The target is an MBL fold metallo-hydrolase from Hyphomicrobiales.

Target sequence: MKLTWFGNTTFRIHTGGQIVVVDAGAAPKRIDANELVSGADHVIGLNGNRKVTELPAWKPRPRQRLLDAGEQVRPVEVWSAAPDCLLIDADEDMPLLLIAGSVPQLGRWAEKTVIVIVGQTLAQRVERLVDIALPRLIALAGDDDELDRAFAKLQHKLDGASLIALEPGLAVEV

Starting nanobody, numbered sequentially along the chain: DVQLVESGGGLVQPGGSLRLSCAASESISSIIAMAWYRQGPGEQRELVAVILQNGMQVYADSVKGRFTISRDNAKNMVYLLMSNLRPEDTAVYYCNRQGQKPWGQGTQVTVSS

Here is the predicted structure of the unmutated complex.
């Protein structure tokens, strides 16, 4: 999975052989909109009209191996979850949960998931998250003051936990 | 406050290799995320690689497969092994923990034919 945060709630996500761009319209003005959406298979809003799921009961779709017959890779699935919460699932990659609001209740699938927390109150939201789940990776997207507070507050609470900060405009491979 | 000192930079030809070192003044074993950053001429400082407390590694897309980050908690050291270097890798390289901000002096890497 390749993940780029561009600021605000804007992301470019490479997963399952596809490219998903989230909240392209929210990107900072310095971001070239044509470059941001270039080659994207999906351009979506963080909030939008799409299928909804209850995260505690959610399950990954059954994995399907279609490539032996020369069939196309199935589209990634995108779910609206709790308010300001987006779930992306692909056949040959980890699920990604994007949280711009409050941390929702989760299911056991969260243990195999990359969870992105974006915006404000990062320290409080990461604390809530680690109380209820141990994700594969937690990625923080916020300003320097939010990141400083989060890492300082959590240094004694995340023994063995996987936590990184994202840098605006920089693609990372997870 | 952890004091961090970068070393191992130098002049290298394209396709060459370097190993950068980051020496910490105190234990790094409890630090969640140690990282290498770089700043090229006239550019903003950018993340290169992260090594987490549990040994997980995360890389910028531009260096994936060419660079390897590692840590030695017993020696309070973080390393960046750079292979197949390119002119665009020319930068001052900085070691720091994520979410912290006094930066060290860094170590200069110059990739030039």
């Amino acid at each position: 999975m390749k993940l780029t945060w561009f600021g605000n709630t804007t992301f470019r996500i490479h997963t399952g052989g596809q490219i998903v761009v989230v909240d392209a319209g929210a990107a900072p003005k310095r971001i070239d909109a044509n470059e941001l959406v270039s080659g994207a298979d999906h351009v979506i809003g963080l909030n939008g009209n799409r299928k909804v799921t209850e995260l505690p009961a959610w399950k990954p779709r059954p994995r399907q191996r279609l490539l032996d017959a020369g069939e196309q890779v199935r589209p990634v699935e995108v779910w609206s979850a709790a308010p300001d919460c987006l779930l992306i699932d692909a056949d040959e990659d980890m699920p990604l949960l994007l949280i711009a609001g409050s941390v929702p209740q989760l299911g056991r699938w969260a243990e195999k998931t990359v969870i992105v927390i974006v915006g404000q109150t990062l320290a409080q939201r990461v604390e809530r998250l680690v109380d209820i789940a141990l994700p594969r990776l937690i990625a923080l997207a916020g300003d320097d003051d939010e990141l400083d507070r989060a890492f300082a507050k959590l240094q004694h609470k995340l023994d063995g936990a996987s936590l990184i900060a994202l840098e605006p405009g920089l693609a990372v491979e997870v | 406050d952890v004091q961090l000192v970068e070393s191992g930079g130098g002049l290298v030809q394209p396709g060459g290799s370097l190993r950068l070192s980051c020496a910490a003044s105190e234990s790094i074993s409890s630090i969640i995320a140690m990282a290498w950053y770089r700043q090229g001429p006239g550019e903003q400082r950018e993340l290169v690689a992260v090594i987490l407390q549990n040994g997980m590694q995360v890389y910028a897309d531009s260096v994936k497969g060419r660079f390897t980050i590692s840590r030695d908690n017993a020696k309070n050291m973080v390393y960046l092994l750079m292979s197949n270097l390119r002119p665009e890798d020319t930068a001052v390289y900085y070691c720091n923990r994520q979410g912290q901000k006094p930066w060290g002096q860094g170590t200069q890497v110059t990739v030039s034919s």

All structures and binding effects described here are computed predictions, not laboratory measurements.

## Candidate 1: position 99

The binder receives alanine in place of Gly99, a CDR3 residue that only grazes the target's Asp148 and Phe151. The result is a predicted gain, and this candidate becomes the reference, the design to build on and compare against. Ala99 rests against target Leu147 and Phe151, so its methyl group probably adds a little nonpolar contact with that helix.

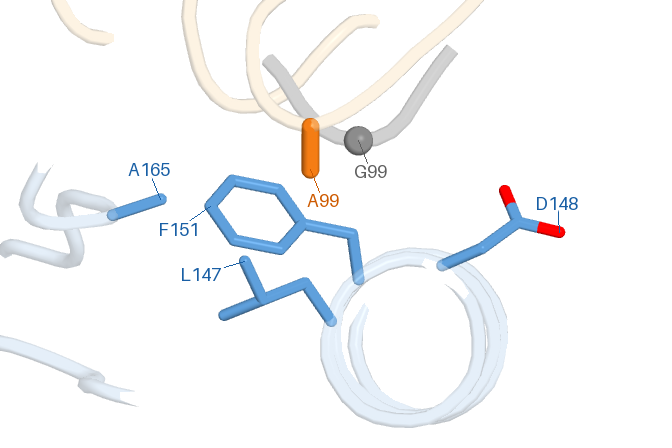
Alanine (orange) in place of Gly99 (gray), with target Leu147, Asp148, Phe151 and Ala165 in blue. The close-ups each come from a single predicted structure, whose polar contacts are dashed; the text follows the consensus of the predictions, so the two can differ.

## Candidate 2: positions 99 and 100

Glycine returns in place of Ala99, which touches target Leu147 and Phe151, along with arginine in place of Gln100, which brushes target Asp148. A large loss is predicted, and the reference stays. No reliable complex emerges to show which change is responsible.

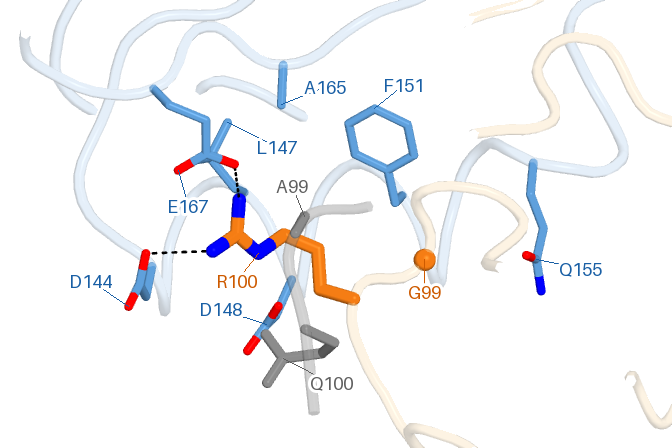
Glycine in place of Ala99 and arginine in place of Gln100, near target Leu147, Asp148 and Phe151.

## Candidate 3: positions 32, 58 and 99

This candidate has alanine in place of Ile32, serine in place of Val58 and proline in place of Ala99. On the target, the isoleucine meets Phe151, Gln155, Leu158 and Leu163, the valine Ile164, and the old alanine Leu147 and Phe151. The modelled interaction gets much weaker, and all three changes are dropped. The binder cannot be placed with confidence, plausibly because several nonpolar contacts are disturbed at once.

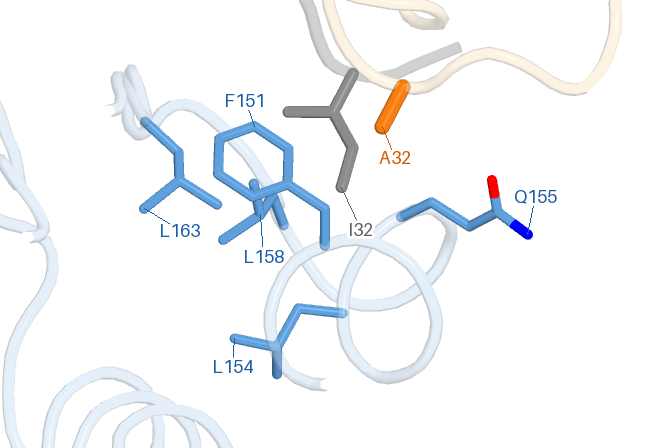
Alanine in place of Ile32, among target Phe151, Leu154, Gln155, Leu158 and Leu163.

## Candidate 4: position 100

Histidine goes in place of Gln100, which scarcely reaches target Asp148. The change is expected to help and enters the reference. His100 makes equally little contact, but binder Lys101 gains a salt bridge to Asp148, and the backbone of binder Ser30 a hydrogen bond to target Gln155. The benefit may therefore be indirect.

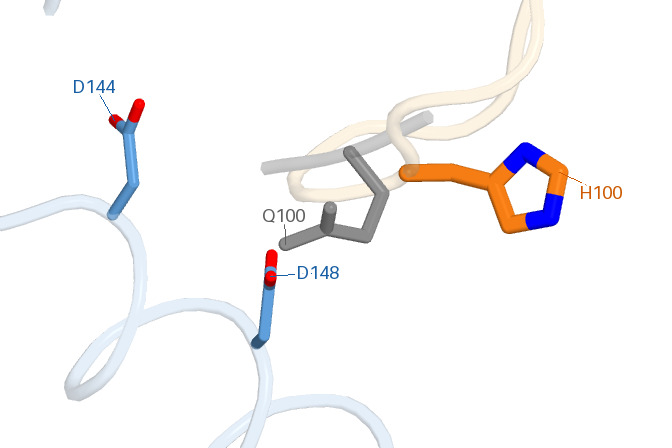
Histidine in place of Gln100, near target Asp144 and Asp148.

## Candidate 5: positions 59 and 98

The changes are phenylalanine in place of Tyr59, whose backbone pairs with that of target Glu173, and methionine in place of Gln98. This CDR3 glutamine lies against target Phe151 and Ala165 and hydrogen bonds to the latter's backbone. The candidate is expected to be a far weaker binder and is set aside. Its binding geometry is uncertain; methionine's lack of a side-chain amide is a possible cause, though neither change is isolated.

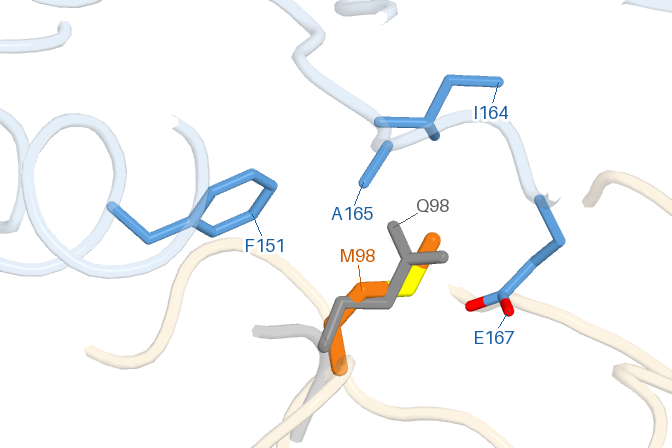
Methionine in place of Gln98, overlaid on the reference pose beside target Phe151 and Ala165.

## Candidate 6: positions 29 and 52

Alanine is put in place of both Ser29, a CDR1 residue with no lasting target contact, and Leu52, which sits in CDR2 against target Ser162 and Ile164. The predicted gain is large, and both changes carry forward.

Ala29 still makes no steady contact, and Ala52 touches only Ser162. Binder Asn54 now settles against target Gly160 and Ser162, and framework Tyr37 hydrogen bonds to target Glu167, while the two contacts gained in candidate 4 disappear. Less bulk at 52 may let CDR2 fit the target strand more closely, although the credit belongs to the pair.

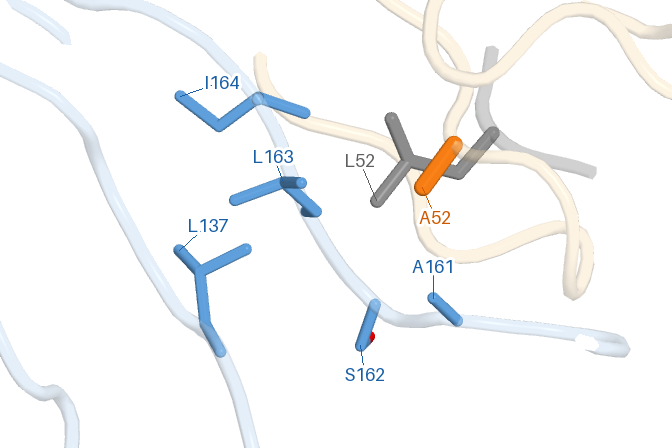
Alanine in place of Leu52, facing target Ser162 and Ile164.

## Candidate 7: position 99

Glycine in place of Ala99, which currently touches target Leu147, is now tried alone. Predicted binding is essentially unchanged, and the reference keeps alanine. Gly99 skims target Asp148 and Phe151. The binder loses the Tyr37 hydrogen bond, but its Ser30 bonds to target His156 and its Lys101 salt bridge returns. These exchanges may cancel, and the methyl group's earlier value seems to depend on context.

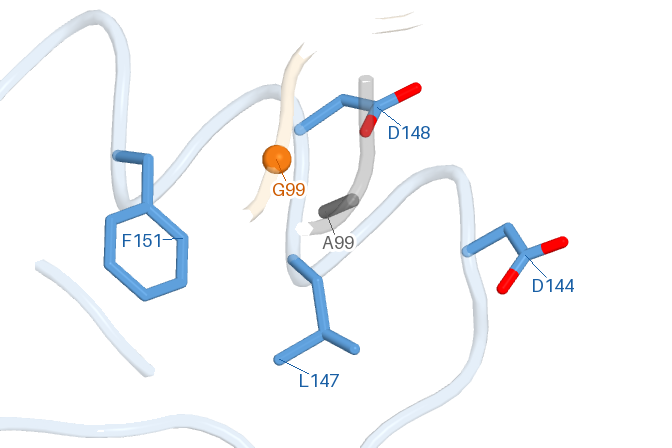
Glycine in place of Ala99, beside target Leu147, Asp148 and Phe151.

## Candidate 8: position 52

Phenylalanine stands in place of Ala52, which contacts target Ser162. This is expected to hurt severely, so alanine stays. No dependable pose is found. An aromatic ring probably cannot fit against the strand, in keeping with the idea that leucine is already too bulky here.

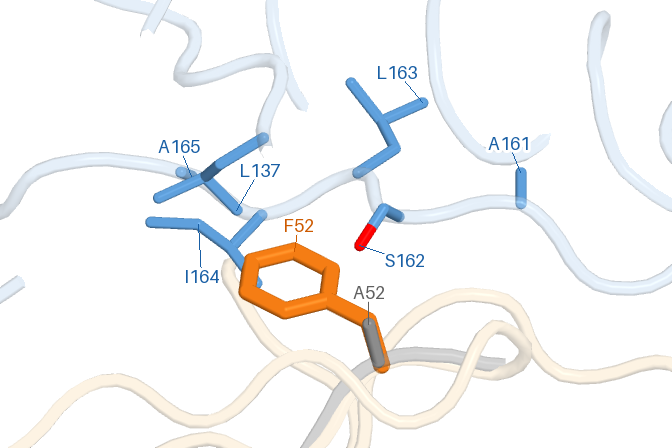
Phenylalanine in place of Ala52, overlaid on the reference pose by target Ser162, Leu163 and Ile164.

## Candidate 9: position 53

CDR2 takes lysine in place of Gln53, which hydrogen bonds to the target backbone at Leu158, Gly160 and Ala161. The candidate is predicted to bind more weakly and is not kept. Lys53 merely brushes target Gln155, and binder Val58 loses touch with target Leu137. Glutamine's amide both donates and accepts hydrogen bonds, which likely suits this loop better than lysine's charged tip.

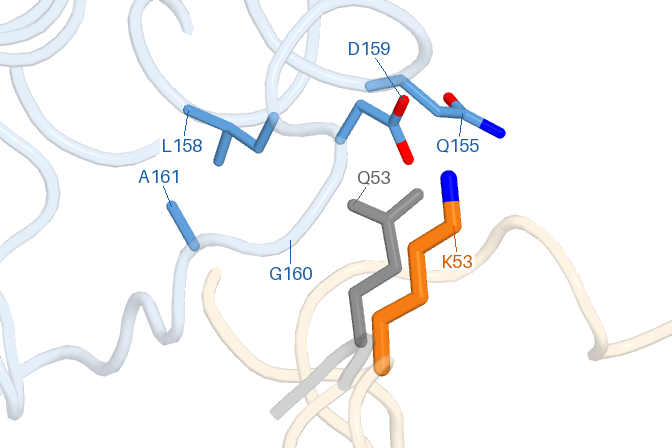
Lysine in place of Gln53, near target Gln155, Leu158, Gly160 and Ala161.

## Candidate 10: positions 54 and 98

Arginine in place of Asn54 accompanies isoleucine in place of Gln98. The asparagine lies along target Gly160 to Ser162, hydrogen bonding to Ala161 and Ser162, while the glutamine engages target Phe151 and Ala165. A large predicted loss leaves the reference as it is. The complex is unresolved, but both changes could disrupt closely fitted hydrogen bonds.

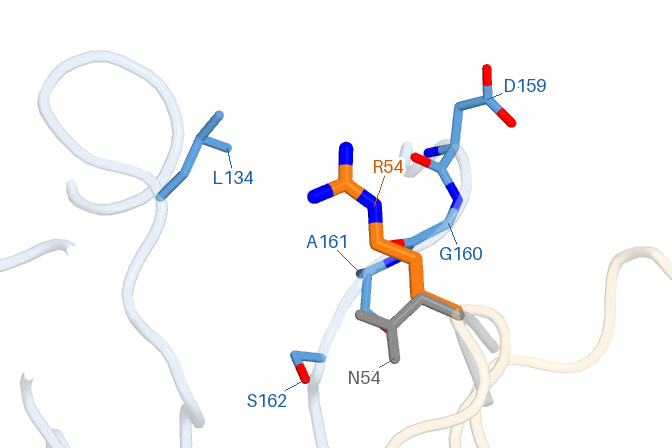
Arginine in place of Asn54, overlaid on the reference pose near target Gly160, Ala161 and Ser162.

## Candidate 11: positions 50, 54 and 56

Here CDR2 carries histidine in place of Val50, leucine in place of Asn54 and isoleucine in place of Met56. The old residues touch target Ile164, Gly160 to Ser162, and Arg136, respectively. The modelled interaction gets far weaker, and nothing is retained. With no trustworthy structure, leucine's inability to hydrogen bond through its side chain is only one possible explanation.

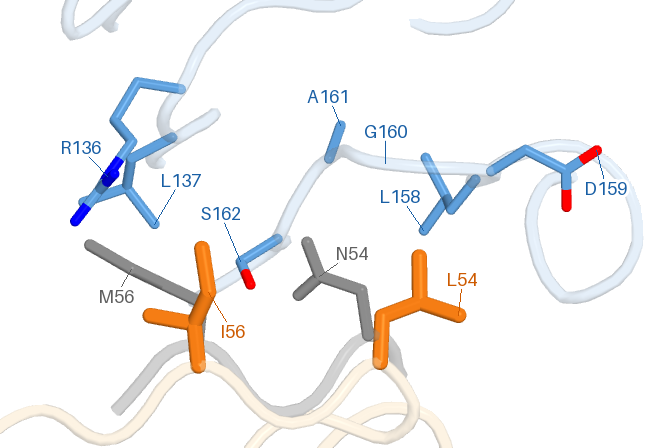
Leucine in place of Asn54 and isoleucine in place of Met56, near target Arg136, Gly160 and Ser162.

## Candidate 12: positions 30, 54 and 59

This candidate has alanine in place of Ser30, threonine in place of Asn54 and serine in place of Tyr59. In that order, the old residues hydrogen bond to target Gln155, to Ala161 and Ser162, and to Glu173. It is predicted to bind more tightly and becomes the reference.

Ala30 leans on Gln155, Thr54 keeps the bond to Ser162, and Ser59 preserves the backbone pairing with Glu173, which needs no particular side chain. In the binder's framework, Lys64 gains a salt bridge to Glu173 and Tyr37 rests on target Glu167, while binder Ile32 and Val58 lose contact with target Gln155 and Leu137, respectively. The new contacts may outweigh those lost, but no single change can be credited.

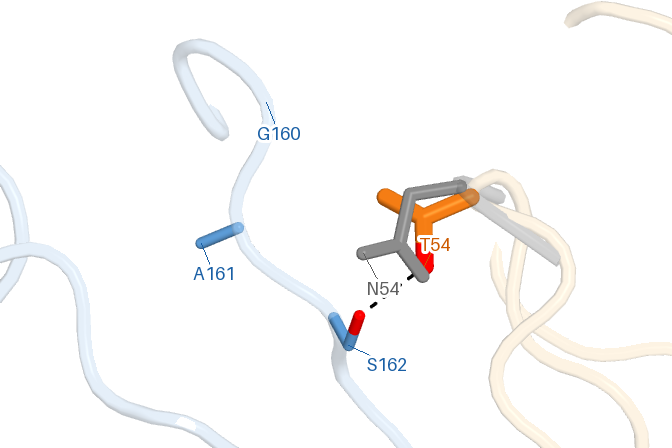
Threonine in place of Asn54, beside target Gly160, Ala161 and Ser162.

## Candidate 13: position 54

Isoleucine is tried in place of Thr54, the hydrogen-bond partner of target Ser162. The outcome is a predicted loss, so threonine remains. Ile54 touches target Gly160 instead, and binder Ala30 leaves target Gln155. Binder Met56 and Lys101 gain contacts with target Leu137 and Asp148, but apparently these do not make up for the missing hydroxyl.

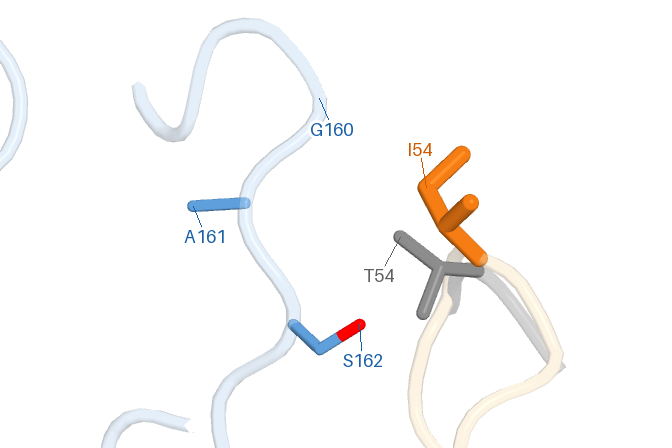
Isoleucine in place of Thr54, beside target Gly160, Ala161 and Ser162.

## Candidate 14: position 32

CDR1 receives threonine in place of Ile32, which nestles among target Phe151, Leu154, Leu158 and Leu163. The change is expected to hurt and is discarded. Thr32 reaches only Phe151 and Leu163, suggesting that a smaller, more polar side chain fills this hydrophobic patch less well.

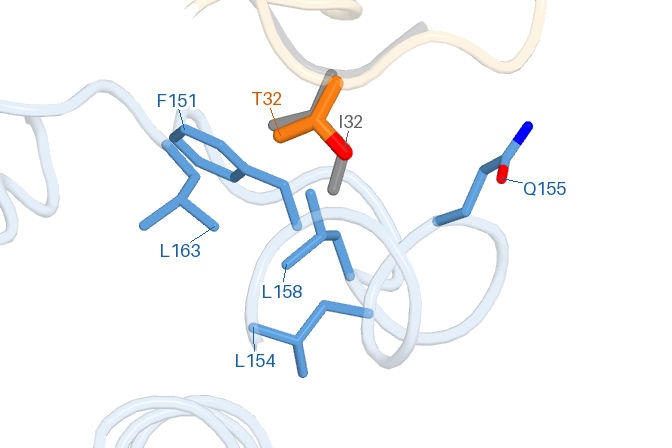
Threonine in place of Ile32, among target Phe151, Leu154, Leu158 and Leu163.

## Candidate 15: positions 50 and 98

Isoleucine in place of Val50, which touches target Ile164, is paired with glutamate in place of Gln98, the partner of target Phe151 and Ala165. The candidate is predicted to bind much more weakly, and the reference holds. No convincing pose results. Charged glutamate cannot donate a hydrogen bond to a backbone carbonyl, which may matter, as may crowding at 50.

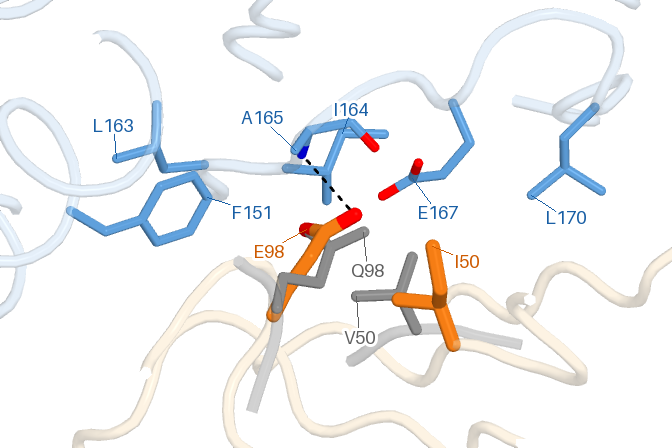
Glutamate in place of Gln98 and isoleucine in place of Val50, near target Phe151, Ile164 and Ala165.

## Candidate 16: positions 30, 33 and 98

The binder takes lysine in place of Ala30, phenylalanine in place of Ala33 and isoleucine in place of Gln98. Ala30 touches target Gln155; Ala33 grazes target Phe151, Leu163 and Ile164; and Gln98 bonds to target Ala165. The predicted loss is large, and the changes are rejected. The binder's placement is unclear, so crowding at 33 and a lost hydrogen bond at 98 remain conjectures.

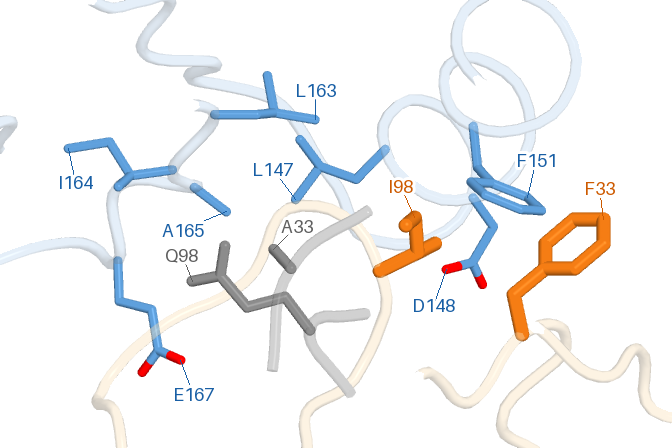
Isoleucine in place of Gln98 and phenylalanine in place of Ala33, near target Phe151, Leu163 and Ala165.

## What the predictions favor

Candidate 12 is the best overall and is expected to be a far stronger binder than the starting nanobody. Its interface is modelled with confidence, and it differs from the start by Ala29, Ala30, Ala52, Thr54, Ser59, Ala99 and His100.

Final sequence: DVQLVESGGGLVQPGGSLRLSCAASESIAAIIAMAWYRQGPGEQRELVAVIAQTGMQVSADSVKGRFTISRDNAKNMVYLLMSNLRPEDTAVYYCNRQAHKPWGQGTQVTVSS

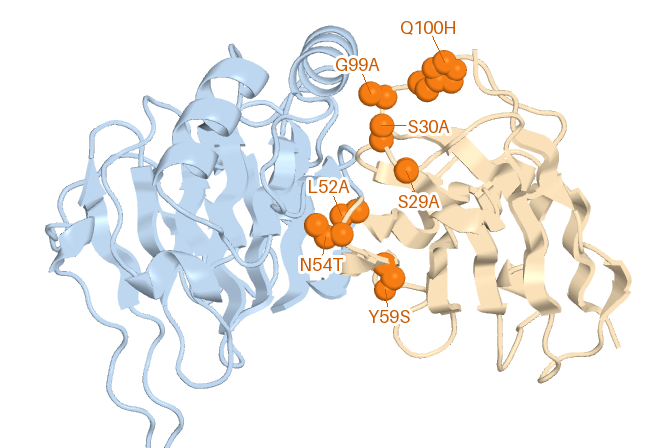
The final complex, with the target pale blue, the binder pale orange and the changed side chains as orange spheres.

The predictions favor a binder that covers the target's hydrophobic patch around Phe151 and fits closely along its strand from Ser162 to Ala165. On the binder, that means a sizeable nonpolar residue such as isoleucine at 32, a small one at 52, and a compact hydrogen-bonding one, threonine or asparagine, at 54. Valines at 50 and 58 cover target Ile164. The backbones of binder residues 59 and 61 pair with target Glu173 and Ala171, supported by salt bridges from framework Asp61 and Lys64.

Glutamine is preferred to lysine at 53, although its loop contacts are not evident in the final complex. Histidine is preferred to glutamine at 100, and alanine at 99 is helpful or neutral depending on context. Gln98 appears worth keeping, since every candidate replacing it shows a large predicted loss, though always alongside other changes. Above all, the predictions argue against bulk at 52, a purely nonpolar side chain at 54, and a smaller, polar one at 32.